A phenylalanine that meets two binder helices at once marks the site on this target, an SCP2 sterol-binding domain-containing protein from an Anaerolineales bacterium. Beside it lies a helical surface of methionines and leucines, bordered by charged and polar residues.

Target sequence: MAFFRTTKQLYVVVEQLFFRIMEEDARAGEAMASSRMLVHMQTTEPEGLIVINGRVQPVRFLFGVNESSPDLQVTLSGDALHQILLGELGLRQAMSLKQLQVKGPIFKMMLLLPLFQHTQRIYPTILREQGLR

Starting minibinder: SEEEEEKILEKFDIVEDFITRFEELEKKSKNPSALTKAFAKALRYMLLDKSDDVEKELDEMENSIKDPEDKKIFKEFLDIFREAAKEIKKIKKQ

Predicted starting complex, target first:
Amino acid sequence: MAFFRTTKQLYVVVEQLFFRIMEEDARAGEAMASSRMLVHMQTTEPEGLIVINGRVQPVRFLFGVNESSPDLQVTLSGDALHQILLGELGLRQAMSLKQLQVKGPIFKMMLLLPLFQHTQRIYPTILREQGLR
Amino acid sequence: SEEEEEKILEKFDIVEDFITRFEELEKKSKNPSALTKAFAKALRYMLLDKSDDVEKELDEMENSIKDPEDKKIFKEFLDIFREAAKEIKKIKKQ
């Protein structure tokens, strides 16, 4: 059974996580704004769309709303995302194992690394706040 | 291709190391805002294969730093940036 049972649950968790990171980590915010990238994260099980819009300042996060013309489109399952956010599966490893599929200039995935570097520290707290631990 | 995937994965290792080493410097800094902005720009330019284009600007930022300890930390940042950029360039020649 998938860790996130509904798309709404997925969106709430990820939104809380990203806002918490942006509050606590100026480095992540500066890197994302400097990237000037718009990223689509398409999930399966549950199906969802998470948009990271680094083309604006401050960076915007959108959930279930499609902004066209992404620079980078990534596809992964909800379980793969969960493991990445826990730090149990690295982005490099996820790509190598085909658990994360990328369309677009794949090298630019590395501009996302500052956003995801601290997730393993913060994400367990978000899960507890949402009653998912 | 498998060869292209391996080159990308090697670049991930270099970039992860650069970010980790930067984090250690950020912890030492009394005024991390300037250092963080330099990091974000350096990372972007390095990944766009434009690291040479940003070096002069980073040197100018270093020269404008008056506090000796912050200036020392910025020099250490420049060293790790140049090291990472050099390693990235080696992979592209292959």

Nothing was measured experimentally; all structures and binding effects are computational predictions. Each variant was built on the best design so far, called the template.

Against the target, the F12M+E16F variant was predicted to perform worse than the starting template. In binder helix 1, F12 had nestled among target R92, M95, M109, M110 and L113, while E16 only grazed L113. The variant could not be placed reliably, so losing the aromatic ring at position 12 was only a possible cause.

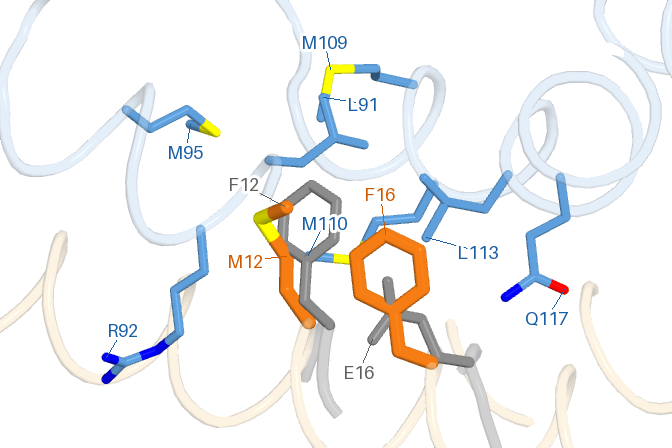
F12M+E16F near target R92, M95, M110 and L113, with old side chains gray, new ones orange and target residues blue. In every panel, a dashed line is a polar contact in that particular model; the discussion ignores those that don't recur across predictions.

Compared with the template, the binder carrying K11W+E23Q showed a loss of predicted affinity. Binder K11 had rested on target F107 and M110, and E23 had formed a salt bridge with target R27. The mutations removed both charges and added bulk, but no dependable model emerged to show which change mattered.

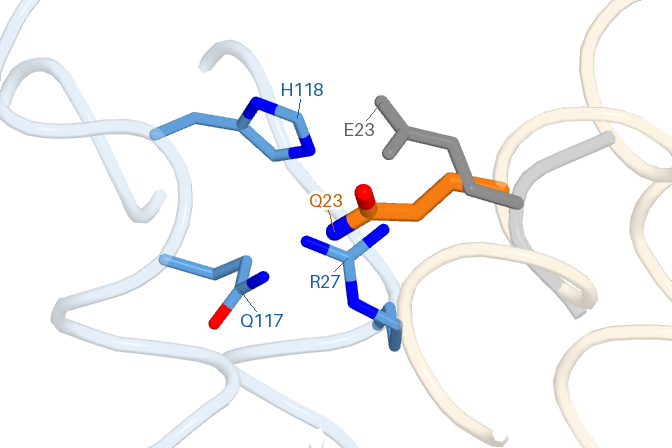
E23Q beside target R27, Q117 and H118.

Once E5F+F12Y+T36I was in the sequence, predicted affinity was higher, and this variant became the template. Binder position 5 traded a salt bridge with target K98 for packing against M95 and S96. Y12 kept most of the old ring's neighbors, exchanging target M109 for L91, and I36 in helix 2 met target A26, R27 and E30 as threonine had. Added nonpolar contact may have helped, though no single mutation could be credited.

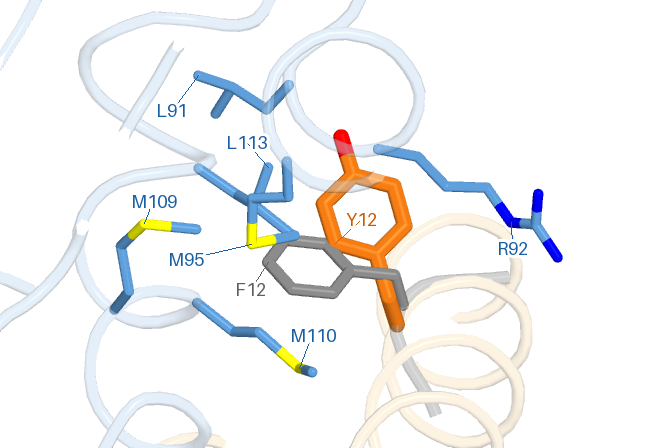
F12Y among target L91, R92, M95, M109, M110 and L113.

The L9E+Y12F+L47Y variant was predicted to perform worse than the new template. Binder E9 scarcely reached target R92, where leucine had packed, and F12 swapped target L91 for M109. In helix 2, Y47 kept target F107 and L111 but left M110 for K108. Any of these shifts might have outweighed a new salt bridge from binder E16 to target R92.

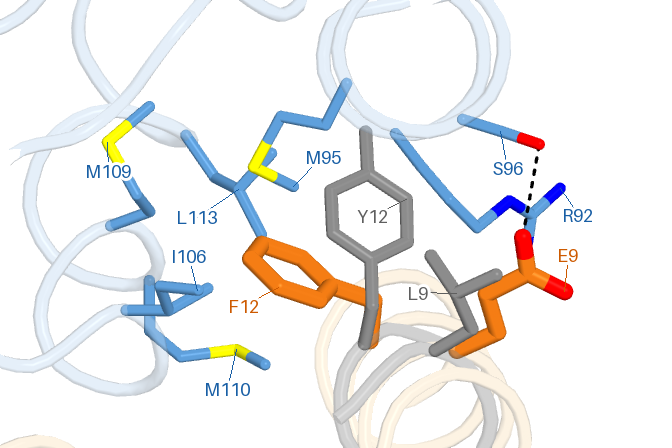
L9E+Y12F near target R92, M95, M109 and M110.

The binder carrying E23D+K37Y showed a large loss of predicted affinity. In the template, E23 hydrogen-bonded to target H118, while K37 only brushed target E30. With no trustworthy placement of the variant, the contacts could not explain the drop.

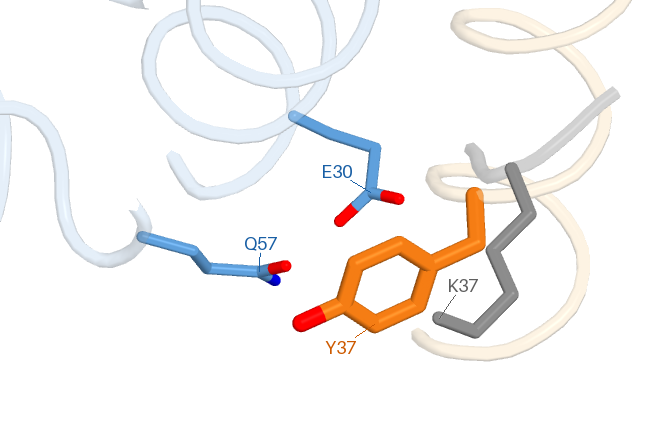
K37Y near target E30 and Q57, with the variant laid onto the template's pose.

With A40V+M46I in helix 2, computed affinity was lower. V40 still lay against target E30, and I46 lost methionine's faint contact with target F107. Binder I36 also parted from target E30, and binder L43 from target L111, suggesting that one or both branched replacements disturbed the seating of the helix.

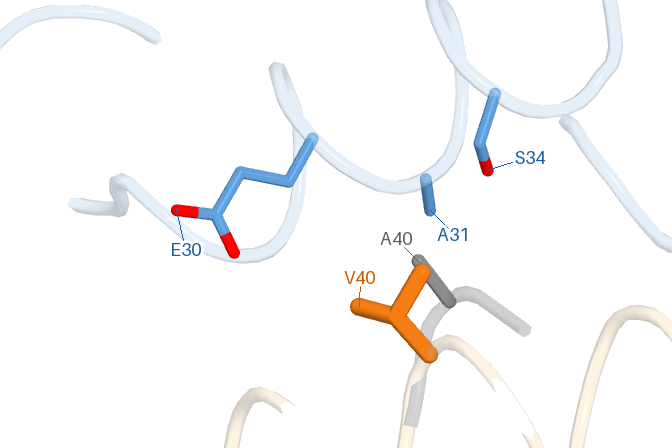
A40V beside target E30, A31 and S34.

The R44K variant performed worse than the template in the predictions. Binder R44 had hydrogen-bonded to the backbone of target S34 and S35, whereas lysine reached only S34. Since the charge was unchanged, the likely advantage of arginine was its broad guanidinium group, which can donate hydrogen bonds in several directions.

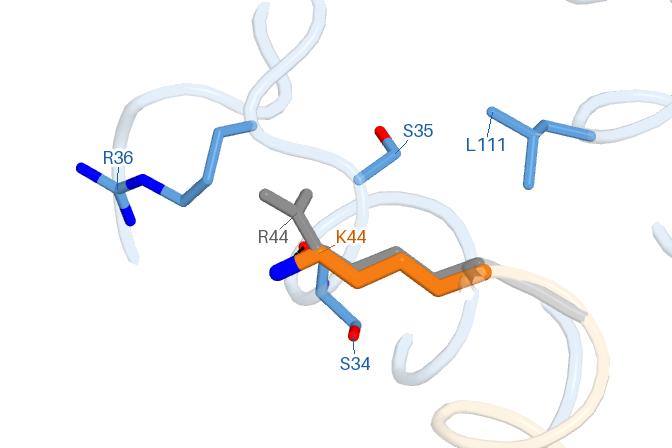
R44K near target S34, S35, R36 and L111.

Relative to the template, the binder carrying L47V showed a large gain in predicted affinity and took its place. Valine touched target F107, M110 and L111, just as leucine had. Nearby, binder I8 gained contact with target F107, and binder K11 moved from F107 to M110. The shorter side chain may have let both helices settle around this hydrophobic patch.

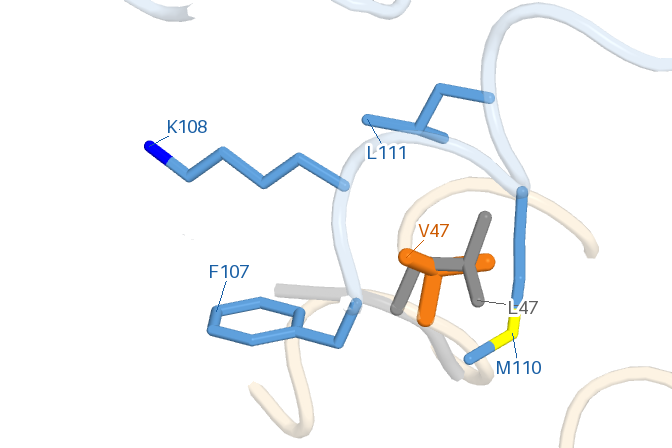
L47V among target F107, K108, M110 and L111.

Once E23D+L48E was added, predicted affinity rose, and both mutations were carried forward. Binder D23 kept the hydrogen bond to target H118 and formed a salt bridge with R27. E48 gave up leucine's packing on target K108 and L111 and only skimmed F107. An acid may suit the surroundings of the positive K108, although no salt bridge appeared there.

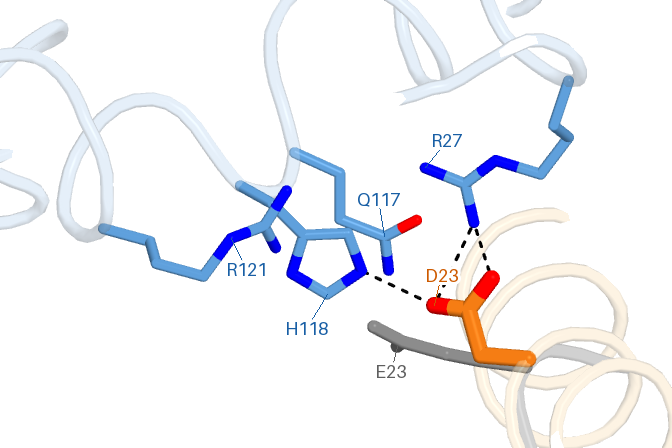
E23D near target R27, Q117, H118 and R121.

The F39L variant was predicted to perform far worse than the template. The ring of binder F39 had spanned target R27 and P114, which lie on separate helices, but leucine reached only R27. Hydrophobicity alone was apparently insufficient without the ring's length and flat face.

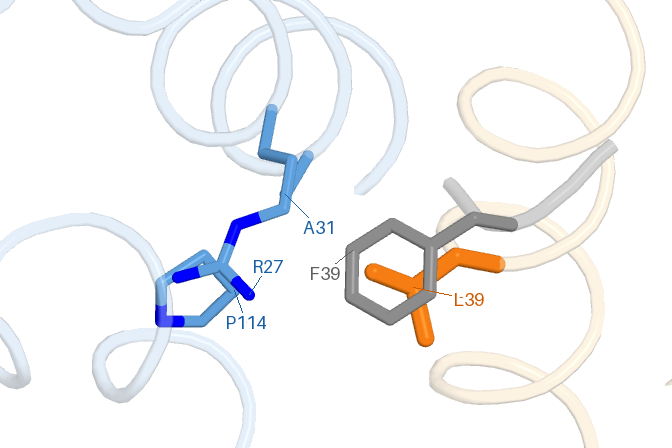
F39L beside target R27, A31 and P114.

The binder carrying E16Q showed essentially no change in predicted affinity, so the template stayed. Binder E16 had hardly met target L113 and Q117, whereas Q16 hydrogen-bonded to Q117. Binder T20 lost its own bond to that residue, so one interaction may simply have replaced another.

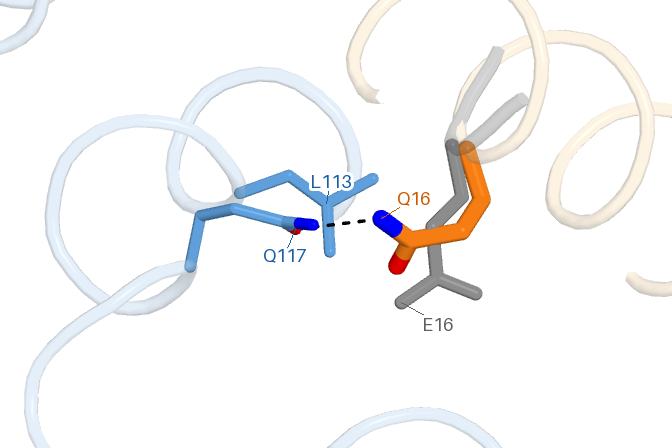
E16Q near target L113 and Q117.

With the reversion D23E in place, computed affinity was about the same, and D23 was retained. Glutamate also paired with target R27 and hydrogen-bonded to H118, so either acid seemed to serve. In hindsight, this pointed to L48E as the source of the gain from E23D+L48E and, less directly, to K37Y as the liability in E23D+K37Y.

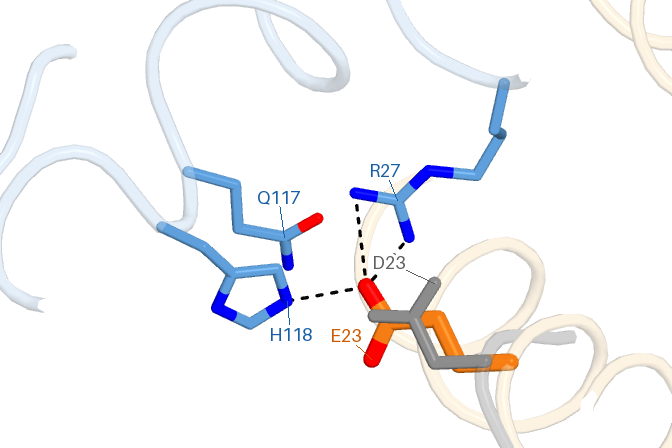
D23E beside target R27, Q117 and H118.

The E16D variant was predicted to perform on par with the template and was not kept. Aspartate added a hydrogen bond to target Q117 with no contacts lost elsewhere. A polar bond at the edge of an interface competes with water, which may explain why it brought no benefit.

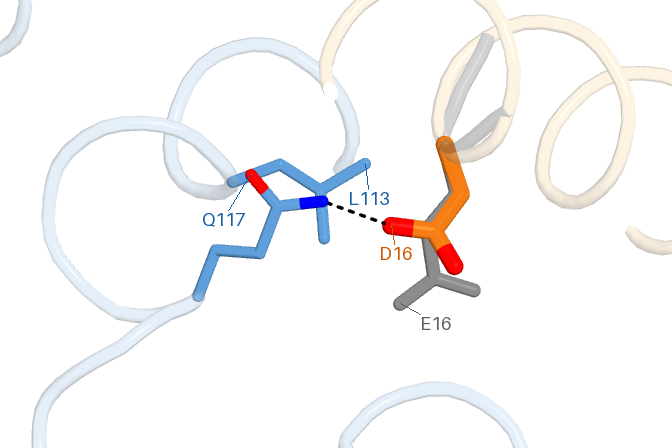
E16D near target L113 and Q117.

Compared with the template, the binder carrying Y12H lost predicted affinity. Histidine held on to target M110 and L113 but no longer reached L91, R92 or M95. Its smaller, more polar ring probably filled this largely nonpolar hollow less well than tyrosine did.

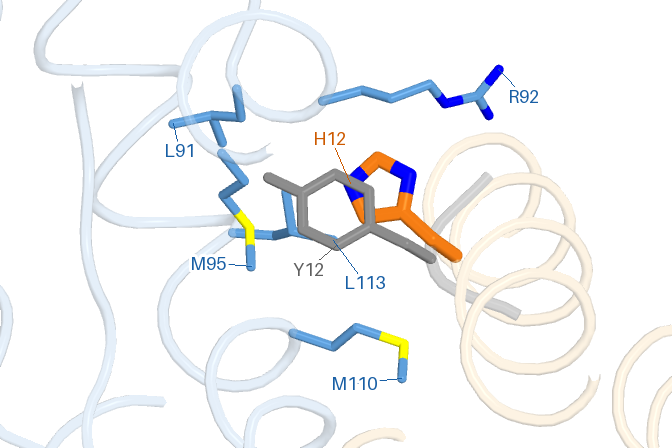
Y12H among target L91, R92, M95, M110 and L113.

Once Y12F+I19M+A40E was in the sequence, predicted affinity was far lower. Binder F12 lost target L91 and R92 while gaining M109, and M19 added target Q117 to its contacts with L113 and P114. E40 hydrogen-bonded to target S34 but lost A31 and placed an acid against E30. Charge repulsion was a plausible cause, though the mutations were not tested separately.

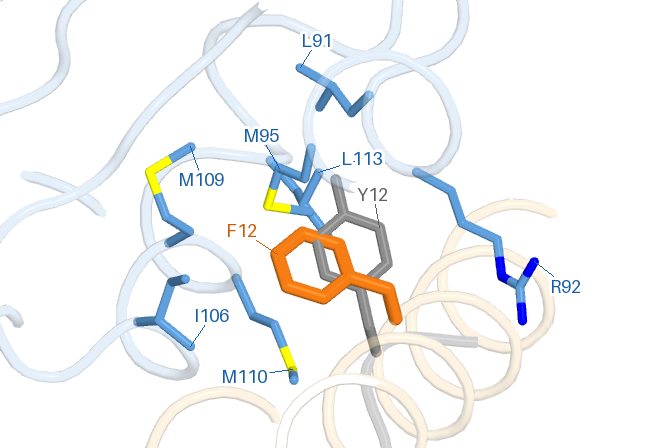
Y12F near target L91, R92, M95, M109, M110 and L113.

The F5I+E26L+F39N variant fared far worse than the template in the predictions. Binder I5 lost the packing on target M95, and N39 lost target P114 and barely reached R27. L26 removed a like charge near target D25 but made no lasting contact. The result agreed with F39L in suggesting a need for the ring at 39, although the other mutations could have contributed.

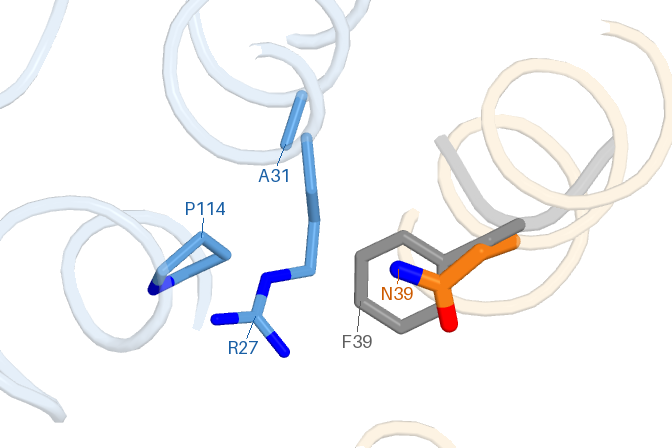
F39N beside target R27, A31 and P114.

The binder carrying the reversion V47L showed a large loss of predicted affinity. Leucine met target M110 and L111 but, in this model, not F107. Because leucine had also been the poorer residue earlier, when it did touch F107, valine's advantage probably lay in its compact shape more than in that particular contact.

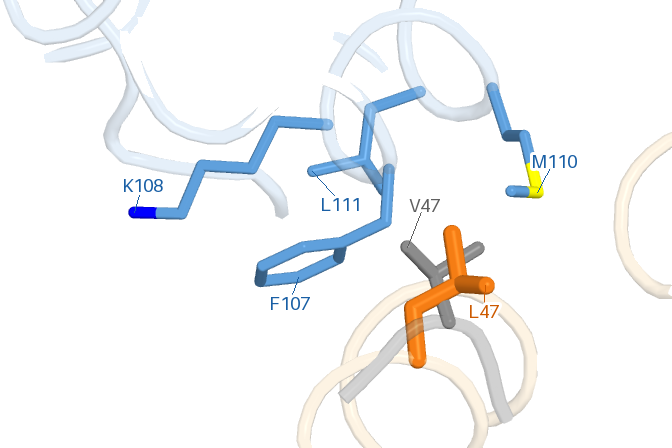
V47L among target F107, K108, M110 and L111.

The best design overall carried E5F+F12Y+E23D+T36I+L47V+L48E. Its interface was modelled with confidence, and it was predicted to bind far better than the starting minibinder.

Final sequence: SEEEFEKILEKYDIVEDFITRFDELEKKSKNPSALIKAFAKALRYMVEDKSDDVEKELDEMENSIKDPEDKKIFKEFLDIFREAAKEIKKIKKQ

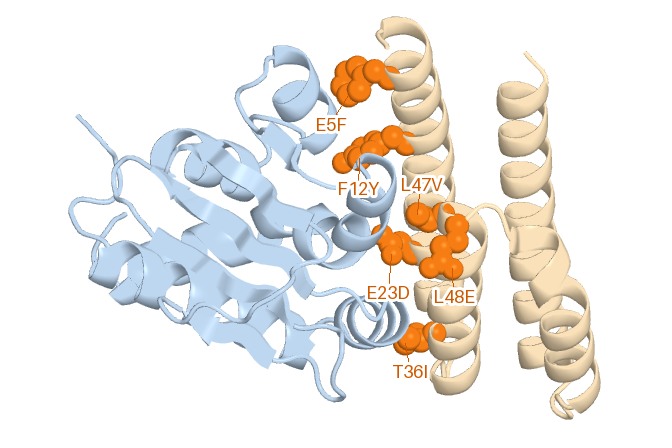
The final complex, with the target pale blue, the binder pale orange and side chains that differ from the start as orange spheres.

For this target, the predictions favor hydrophobic side chains of closely matched size: a compact valine at binder position 47 against target F107, M110 and L111, a phenylalanine at 39 spanning target R27 and P114, and a large aromatic at 12 among target M95, M110 and L113. Tyrosine filled that last role in the best design, though it arrived with F5 and I36 and their benefit was shown only as a group. Around this core, the predictions favor arginine at binder position 44 for the target backbone near S34, either acid at 23 facing target R27 and H118, and probably glutamate at 48. Position 16 accepted glutamate, glutamine or aspartate alike.

The predictions argue against leucine at binder positions 39 or 47, histidine at 12 and lysine at 44. On the weaker evidence of combined mutations, they also discourage tyrosine at 37 and a bulkier or acidic replacement for alanine at 40, beside target E30.